# Tuning a nanobody against bacterial Hsp20

The target is the bacterial heat shock protein Hsp20: MYLSRVMQILINSENGIYQKNIWQPSADIYRIEQGWLVKLDLAGVRSEDIHLSVRGQHLIIQGLRRDWIVETGQQYYSMEIAYNRFKRVIELPTHLEHARITTEYRDGMLLIWLKTAPKGGL

The starting nanobody, numbered sequentially rather than by an antibody scheme: QVQLQESGGGLVQAGGSLRLSCATSTHLSDLLSVAWFRQAPGKEREFVAVLGFSSDSADYANSVKNRFTISRDNAKNTVYLQMNSLKPEDTAVYYCAAEEKSISLADLLKGDNWGQGTQVTVSS

Modelled complex:
Amino acid sequence: MYLSRVMQILINSENGIYQKNIWQPSADIYRIEQGWLVKLDLAGVRSEDIHLSVRGQHLIIQGLRRDWIVETGQQYYSMEIAYNRFKRVIELPTHLEHARITTEYRDGMLLIWLKTAPKGGL
Amino acid sequence: QVQLQESGGGLVQAGGSLRLSCATSTHLSDLLSVAWFRQAPGKEREFVAVLGFSSDSADYANSVKNRFTISRDNAKNTVYLQMNSLKPEDTAVYYCAAEEKSISLADLLKGDNWGQGTQVTVSS
């Protein structure tokens, strides 16, 4: 049985539409004077569906992008947008436990400031 | 979102001591850190001290280093700021703030929820 490519296609197709895909949002990371700025593309994600966690040097952004187009009897022609669960883990070169975290969320772009303040604090 | 309550302020002579308390609504193990800030009349709020709970490490503003000590009591869900050798320049309203280990963006977007704080007045 020569199905290595077919098996990979079957696994991917079951993950895409049926809730199993975990997409990773694109991110830019900036060094700033008092720490770090992380910018993520989360277009179409509601703020209540986004969760942030910090562990050591890791900033974890996870949640759900809902496809609000429900059953309409339509047939798929071309499907490229990732939906359902997402997770992005960003490792920074410093421990984050003293960082002060502030955010801005606008037009589907999430900005996360992680500031450690030059006076030994935030 | 965690709730915090400051207490322990008061009037004290220069050179004296006070201990401030920051009681939290959650176990301290759910928090990344707790920090103290202060605001004197007509000035911006400034950082005083921070305690990180993973490493139990503290950091201080230069103006209070070696005079102030931040500590915690896990059983009481309370963080303390021990203030020694107080100066008139330390007169301010003191506020505590926490960073949670895990939080929804919706809660973060509500911004900082500063309480009334606790007044510290140092007379000469």

All structures and binding changes here are computed predictions, not experimental observations.

## CDR2 and the target's loops

Consider D59->N, at a CDR2 aspartate that rests against target G120. Relative to the starting design, predicted affinity is raised. N59 only grazes target H98, while binder L108 picks up a contact with target T103. Shedding the charge may help, though the contacts don't show why. This mutant becomes the baseline.

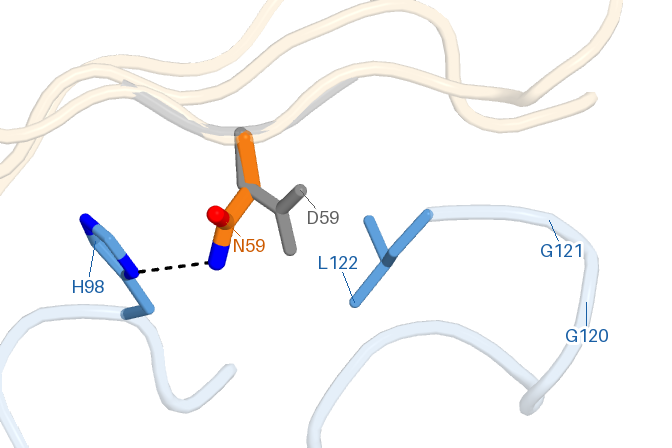
D59->N near target H98 and G120 to L122, with the old side chain gray, the new one orange and the target blue. Each close-up shows one of several predicted models, with close polar atoms joined by dashes; the discussion ignores those that don't recur across predictions.

The next mutant pairs S57->Y with L109->I. In CDR2, S57 hydrogen-bonds to target E97 and H98, and in CDR3, L109 leans on target Y105. Predicted association is strongly disfavored relative to the baseline, and no reliable binding geometry emerges. Tyrosine may be too long for the serine's hydrogen bonds, but either mutation could be responsible.

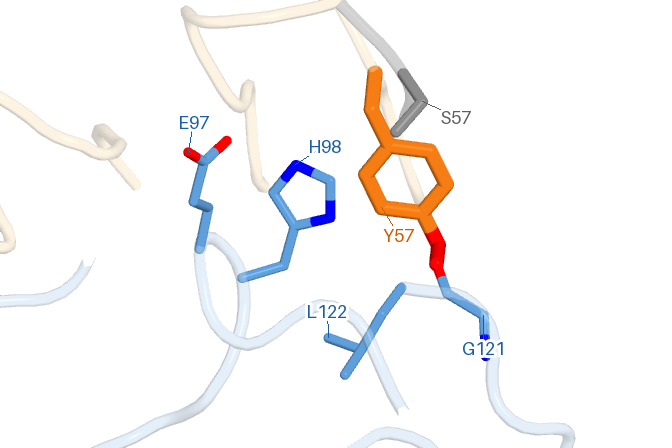
S57->Y with target E97, H98, G121 and L122.

## CDR3 along the target's strands

A98->S and L108->Y change a CDR3 alanine with no lasting target contact and the leucine touching target T103. Modelled recognition is much poorer. S98 stays uninvolved, while Y108 lies against target I101, T102 and T103 and hydrogen-bonds to the I101 backbone. Binder E99, however, loses its packing against target R100. The ring may disturb its neighbors, or the serine may unsettle the loop. Either way, new contacts don't guarantee a gain.

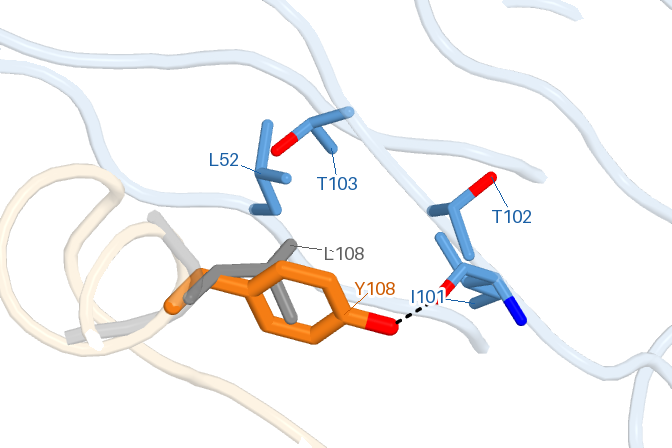
L108->Y with target L52 and I101 to T103.

S102->T alters a serine that hydrogen-bonds to target H51 and S53, and L108->F puts another ring at the target T103 contact. If we introduce both, we see far looser predicted binding and no dependable placement. Threonine keeps the hydroxyl but adds a methyl that might crowd the target strand. Both mutants with an aromatic at 108 fare badly, though neither isolates it.

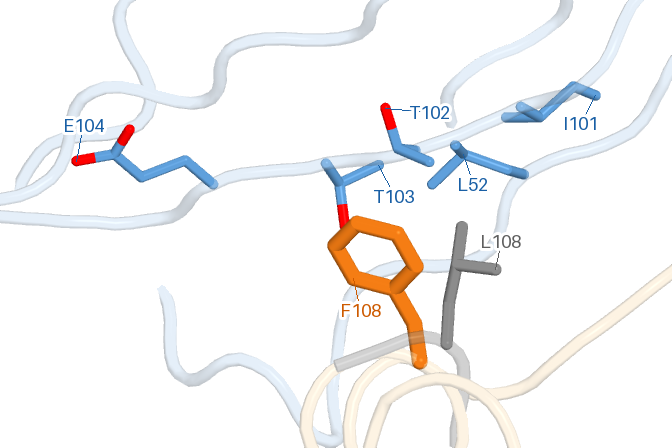
L108->F overlaid on the baseline pose, with target L52 and I101 to E104.

S55->N and S102->R replace the CDR2 serine bonded to target E97 and the CDR3 serine bonded to target H51 and S53. Engineered into the baseline, they sharply loosen predicted binding and leave the orientation uncertain. Both side chains grow, plausibly too much for close-range hydrogen bonds.

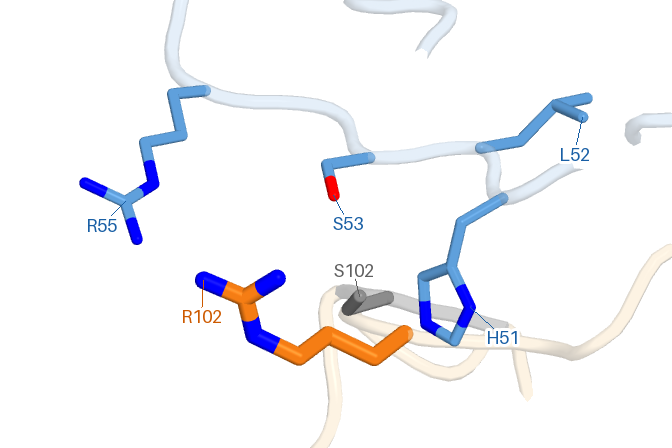
S102->R overlaid on the baseline pose, with target H51, L52, S53 and R55.

Now consider I103->M with L109->I. Binder I103 pairs backbone to backbone with target L52, and L109 touches target Y105. Predicted affinity falls steeply, with no credible complex. Beta-branched isoleucine favors an extended backbone, so methionine might support the pairing less well. But L109->I has now appeared in two much weaker mutants and is also a suspect.

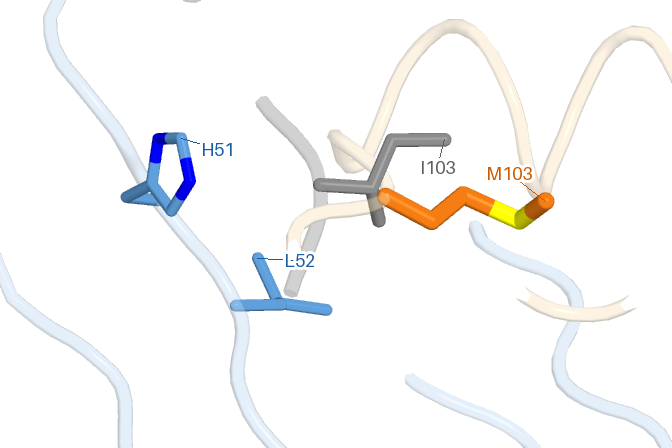
I103->M overlaid on the baseline pose, with target H51 and L52.

## The serines of CDR2 and CDR3

S54->N and S55->R change neighbors that both make backbone hydrogen bonds with target E97, with S55 adding a side-chain bond. Computed association is heavily disfavored. The backbone bonds survive, and R55 forms a salt bridge with E97 and touches target H95. Yet the nanobody shifts, and its L108 leaves target T103. Accommodating the larger residues may cost more than the salt bridge returns.

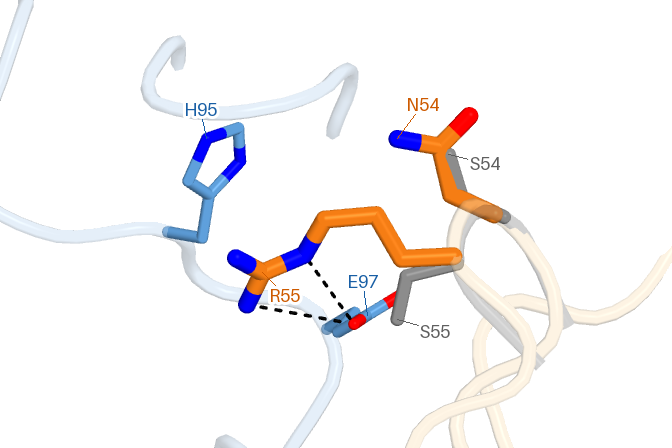
S54->N and S55->R with target H95 and E97.

S102->D comes alone, replacing the hydroxyl that serves target H51 and S53. Predicted recognition is much poorer, and the nanobody finds no convincing position. Here the loss belongs to one mutation. Aspartate is larger, charged and normally unable to donate a hydrogen bond, so this site probably prefers a small, neutral hydroxyl.

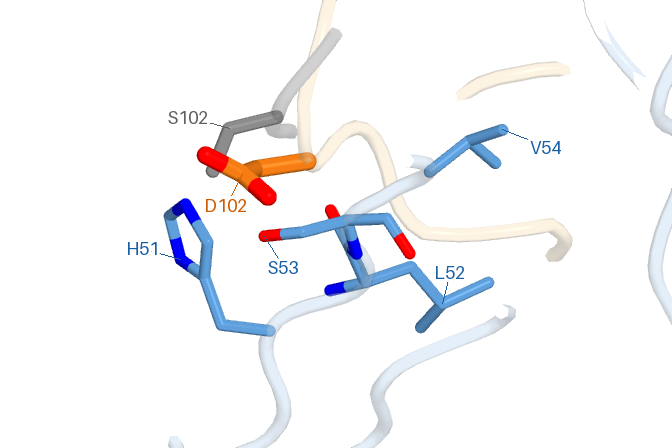
S102->D overlaid on the baseline pose, with target H51 to V54.

## The hydrophobic patch and the region around target R100

Next come L105->I and D112->L in CDR3. L105 nestles among target S47, I50, L52, T103, Y105 and L110 and pairs with the I50 backbone, while D112 forms a salt bridge with target R100. With both introduced, we see far looser modelled binding and no trustworthy arrangement. One mutation reshapes a hydrophobic contact and the other puts a nonpolar group beside a charge, and this mutant can't separate their effects.

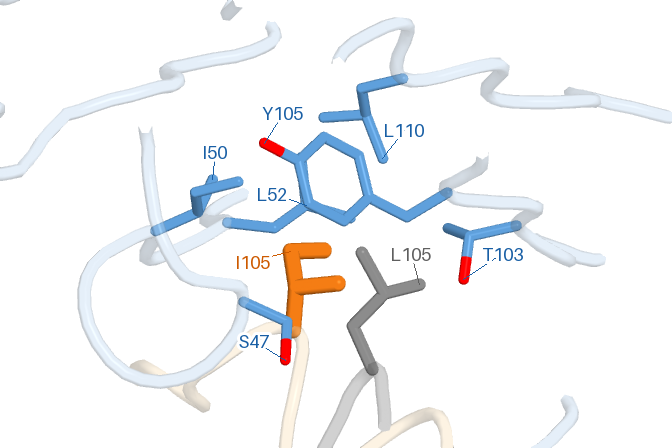
L105->I with target S47, I50, L52, T103, Y105 and L110.

S55->I removes a hydroxyl bonded to target E97, and A97->W enlarges a CDR3 alanine that just brushes target R100. Together they greatly weaken predicted binding, leaving the geometry unresolved. Isoleucine's side chain can't hydrogen-bond, and tryptophan may not fit at the base of the loop. Every replacement of S55 has accompanied a large loss, though always with a second mutation.

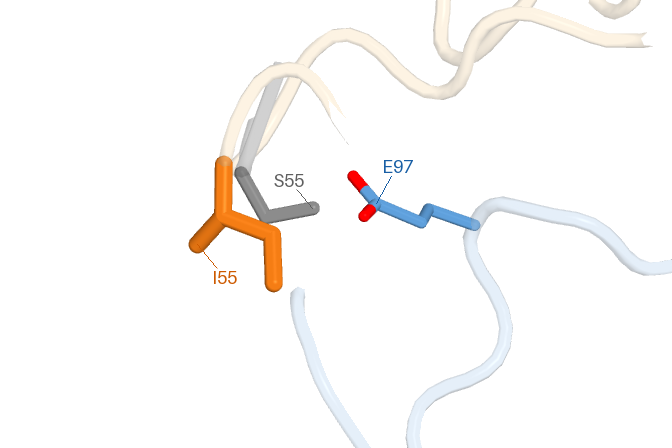
S55->I overlaid on the baseline pose, with target E97.

Consider F53->L with D112->R. In CDR2, F53 hardly reaches target E97, while D112 holds the salt bridge to target R100. Predicted affinity is raised. L53 makes a backbone hydrogen bond with E97, although binder S57 loses its own bond to that residue. R112 lies against R100 despite their like charges.

Arginines can stack their flat guanidinium groups, which might soften the repulsion, or the smaller residue at 53 might seat CDR2 well enough to pay for it. Neither mutation can take sole credit, but the salt bridge appears dispensable. Both enter the baseline, joining N59.

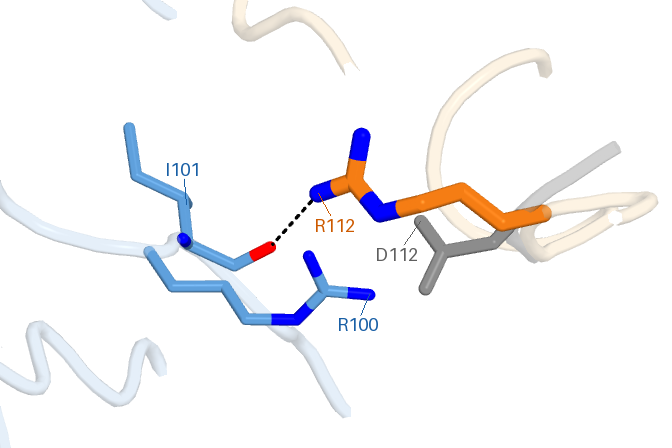
D112->R with target R100 and I101.

## CDR3 beside target I50 to S53

S102->D returns on this baseline, where the serine hydrogen-bonds only to target S53. Predicted association is again strongly disfavored, with no settled placement. The same result in two backgrounds strengthens the case that a carboxylate doesn't suit this spot.

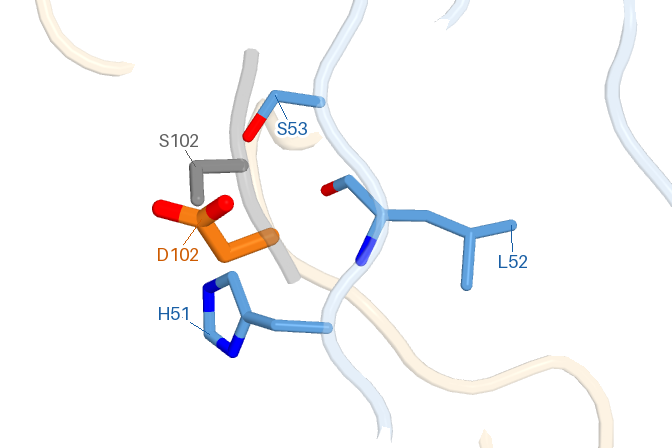
S102->D overlaid on the baseline pose, with target H51, L52 and S53.

S102->Q and L105->Y alter that same serine and the leucine set among target S47, I50, T103, Y105 and L110. Modelled recognition is far poorer, and no reliable complex forms. Glutamine may overshoot S53, as every larger residue tried at 102 might, and tyrosine could overfill the hydrophobic patch.

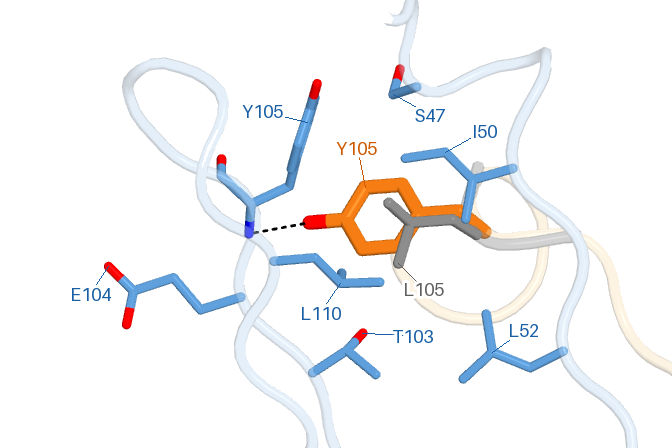
L105->Y with target S47, I50, L52, T103 to Y105 and L110.

Binder S104 rests on target H51. If we introduce S104->D, we see much looser predicted binding and no clear docking position. This serine sits between two residues that pair with the target backbone, so a charge here may be hard to accommodate without disturbing the pairing.

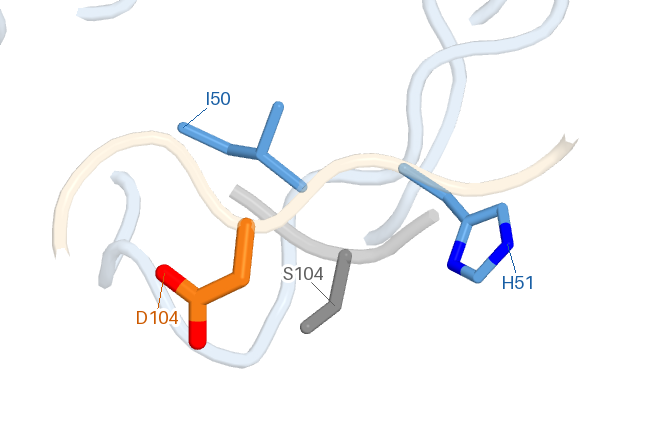
S104->D overlaid on the baseline pose, with target I50 and H51.

## The aliphatic residues and their neighbors

L53->I and L105->I swap two leucines for their isomer. L53 has the backbone bond to target E97, and L105 fills the patch beside target I50. Engineered into the baseline, the pair tightens predicted binding, and both are carried forward.

I53 keeps its bond. I105 keeps the I50 backbone pairing and touches target S47, I50 and L110, but no longer T103 or Y105. Meanwhile, binder framework residue F47 gains contacts with target G121 and L122, and binder A106 with target S47, suggesting a subtle reseating. Since isoleucine is tolerated at 105 here, its earlier loss probably reflects D112->L or the different background.

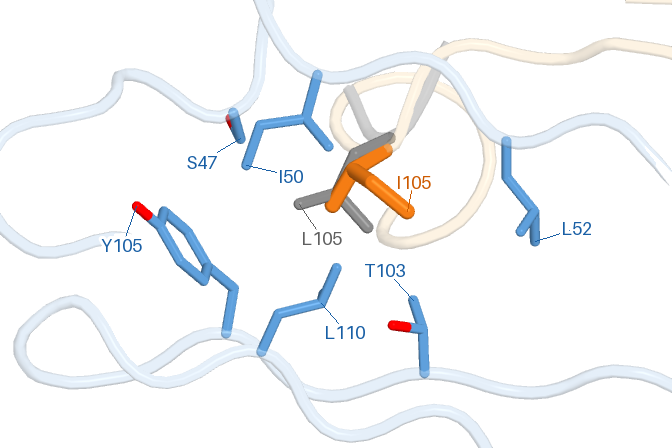
L105->I with target S47, I50, L52, T103, Y105 and L110.

Consider L51->P with S54->K, both in CDR2. L51 skims target H98, and S54 has a backbone bond to target E97. Predicted affinity is greatly lowered, with no dependable geometry. Proline removes a backbone NH and could distort the approach to the loop, while lysine adds bulk that a nearby negative charge may not offset.

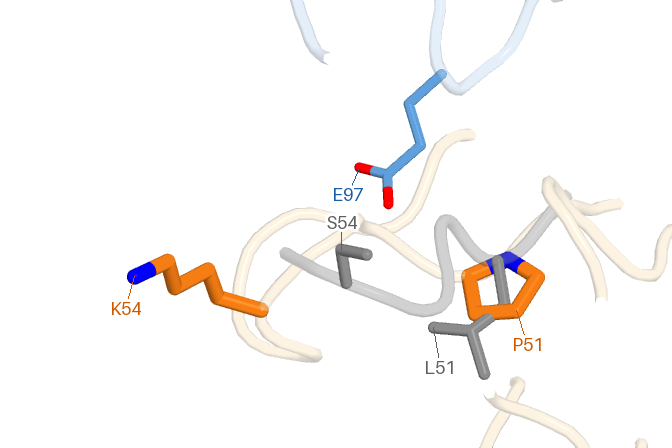
L51->P and S54->K overlaid on the baseline pose, with target E97.

## What this Hsp20 surface wants

The best design carries F53->I, D59->N, L105->I and D112->R. It has a confidently modelled interface and is predicted to bind far better than the start.

Its sequence: QVQLQESGGGLVQAGGSLRLSCATSTHLSDLLSVAWFRQAPGKEREFVAVLGISSDSANYANSVKNRFTISRDNAKNTVYLQMNSLKPEDTAVYYCAAEEKSISIADLLKGRNWGQGTQVTVSS

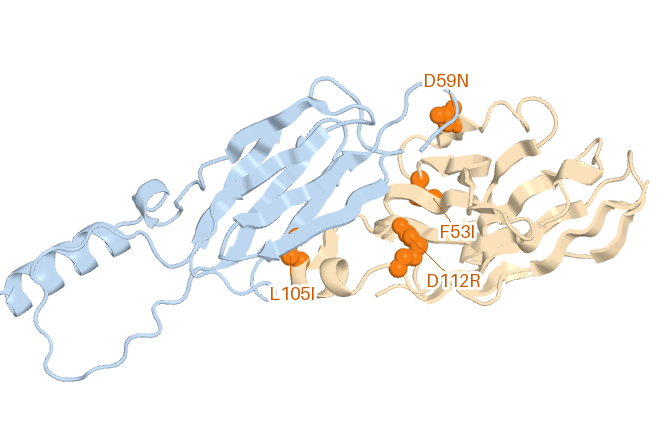
The final complex, with the target pale blue, the binder pale orange and side chains that differ from the start as orange spheres.

The predictions favor an extended CDR3 whose K101, I103 and I105 pair backbone to backbone with target V54, L52 and I50. Between them, binder positions 102 and 104 do best as serines, and aspartate at either is enough for a large predicted loss. Position 105 suits a mid-sized aliphatic side chain against target I50 and L110, while leucines at 108 and 109 cover target T103 to Y105.

At target E97 and H98, the favored CDR2 has an aliphatic residue at 53, small serines at 54, 55 and 57, and neutral asparagine farther along at 59. Binder L32 and F47 add packing against target V54 and G120 to L122, respectively. Target R100 accepts contact from binder E99 and R112 without needing a salt bridge.

The predictions argue against enlarging the interface serines, putting rings at binder 97, 105 or 108, or placing proline at 51, although most of that evidence comes from paired mutations. They favor modest changes that preserve the backbone hydrogen bonds, even over bulkier ones that add contacts.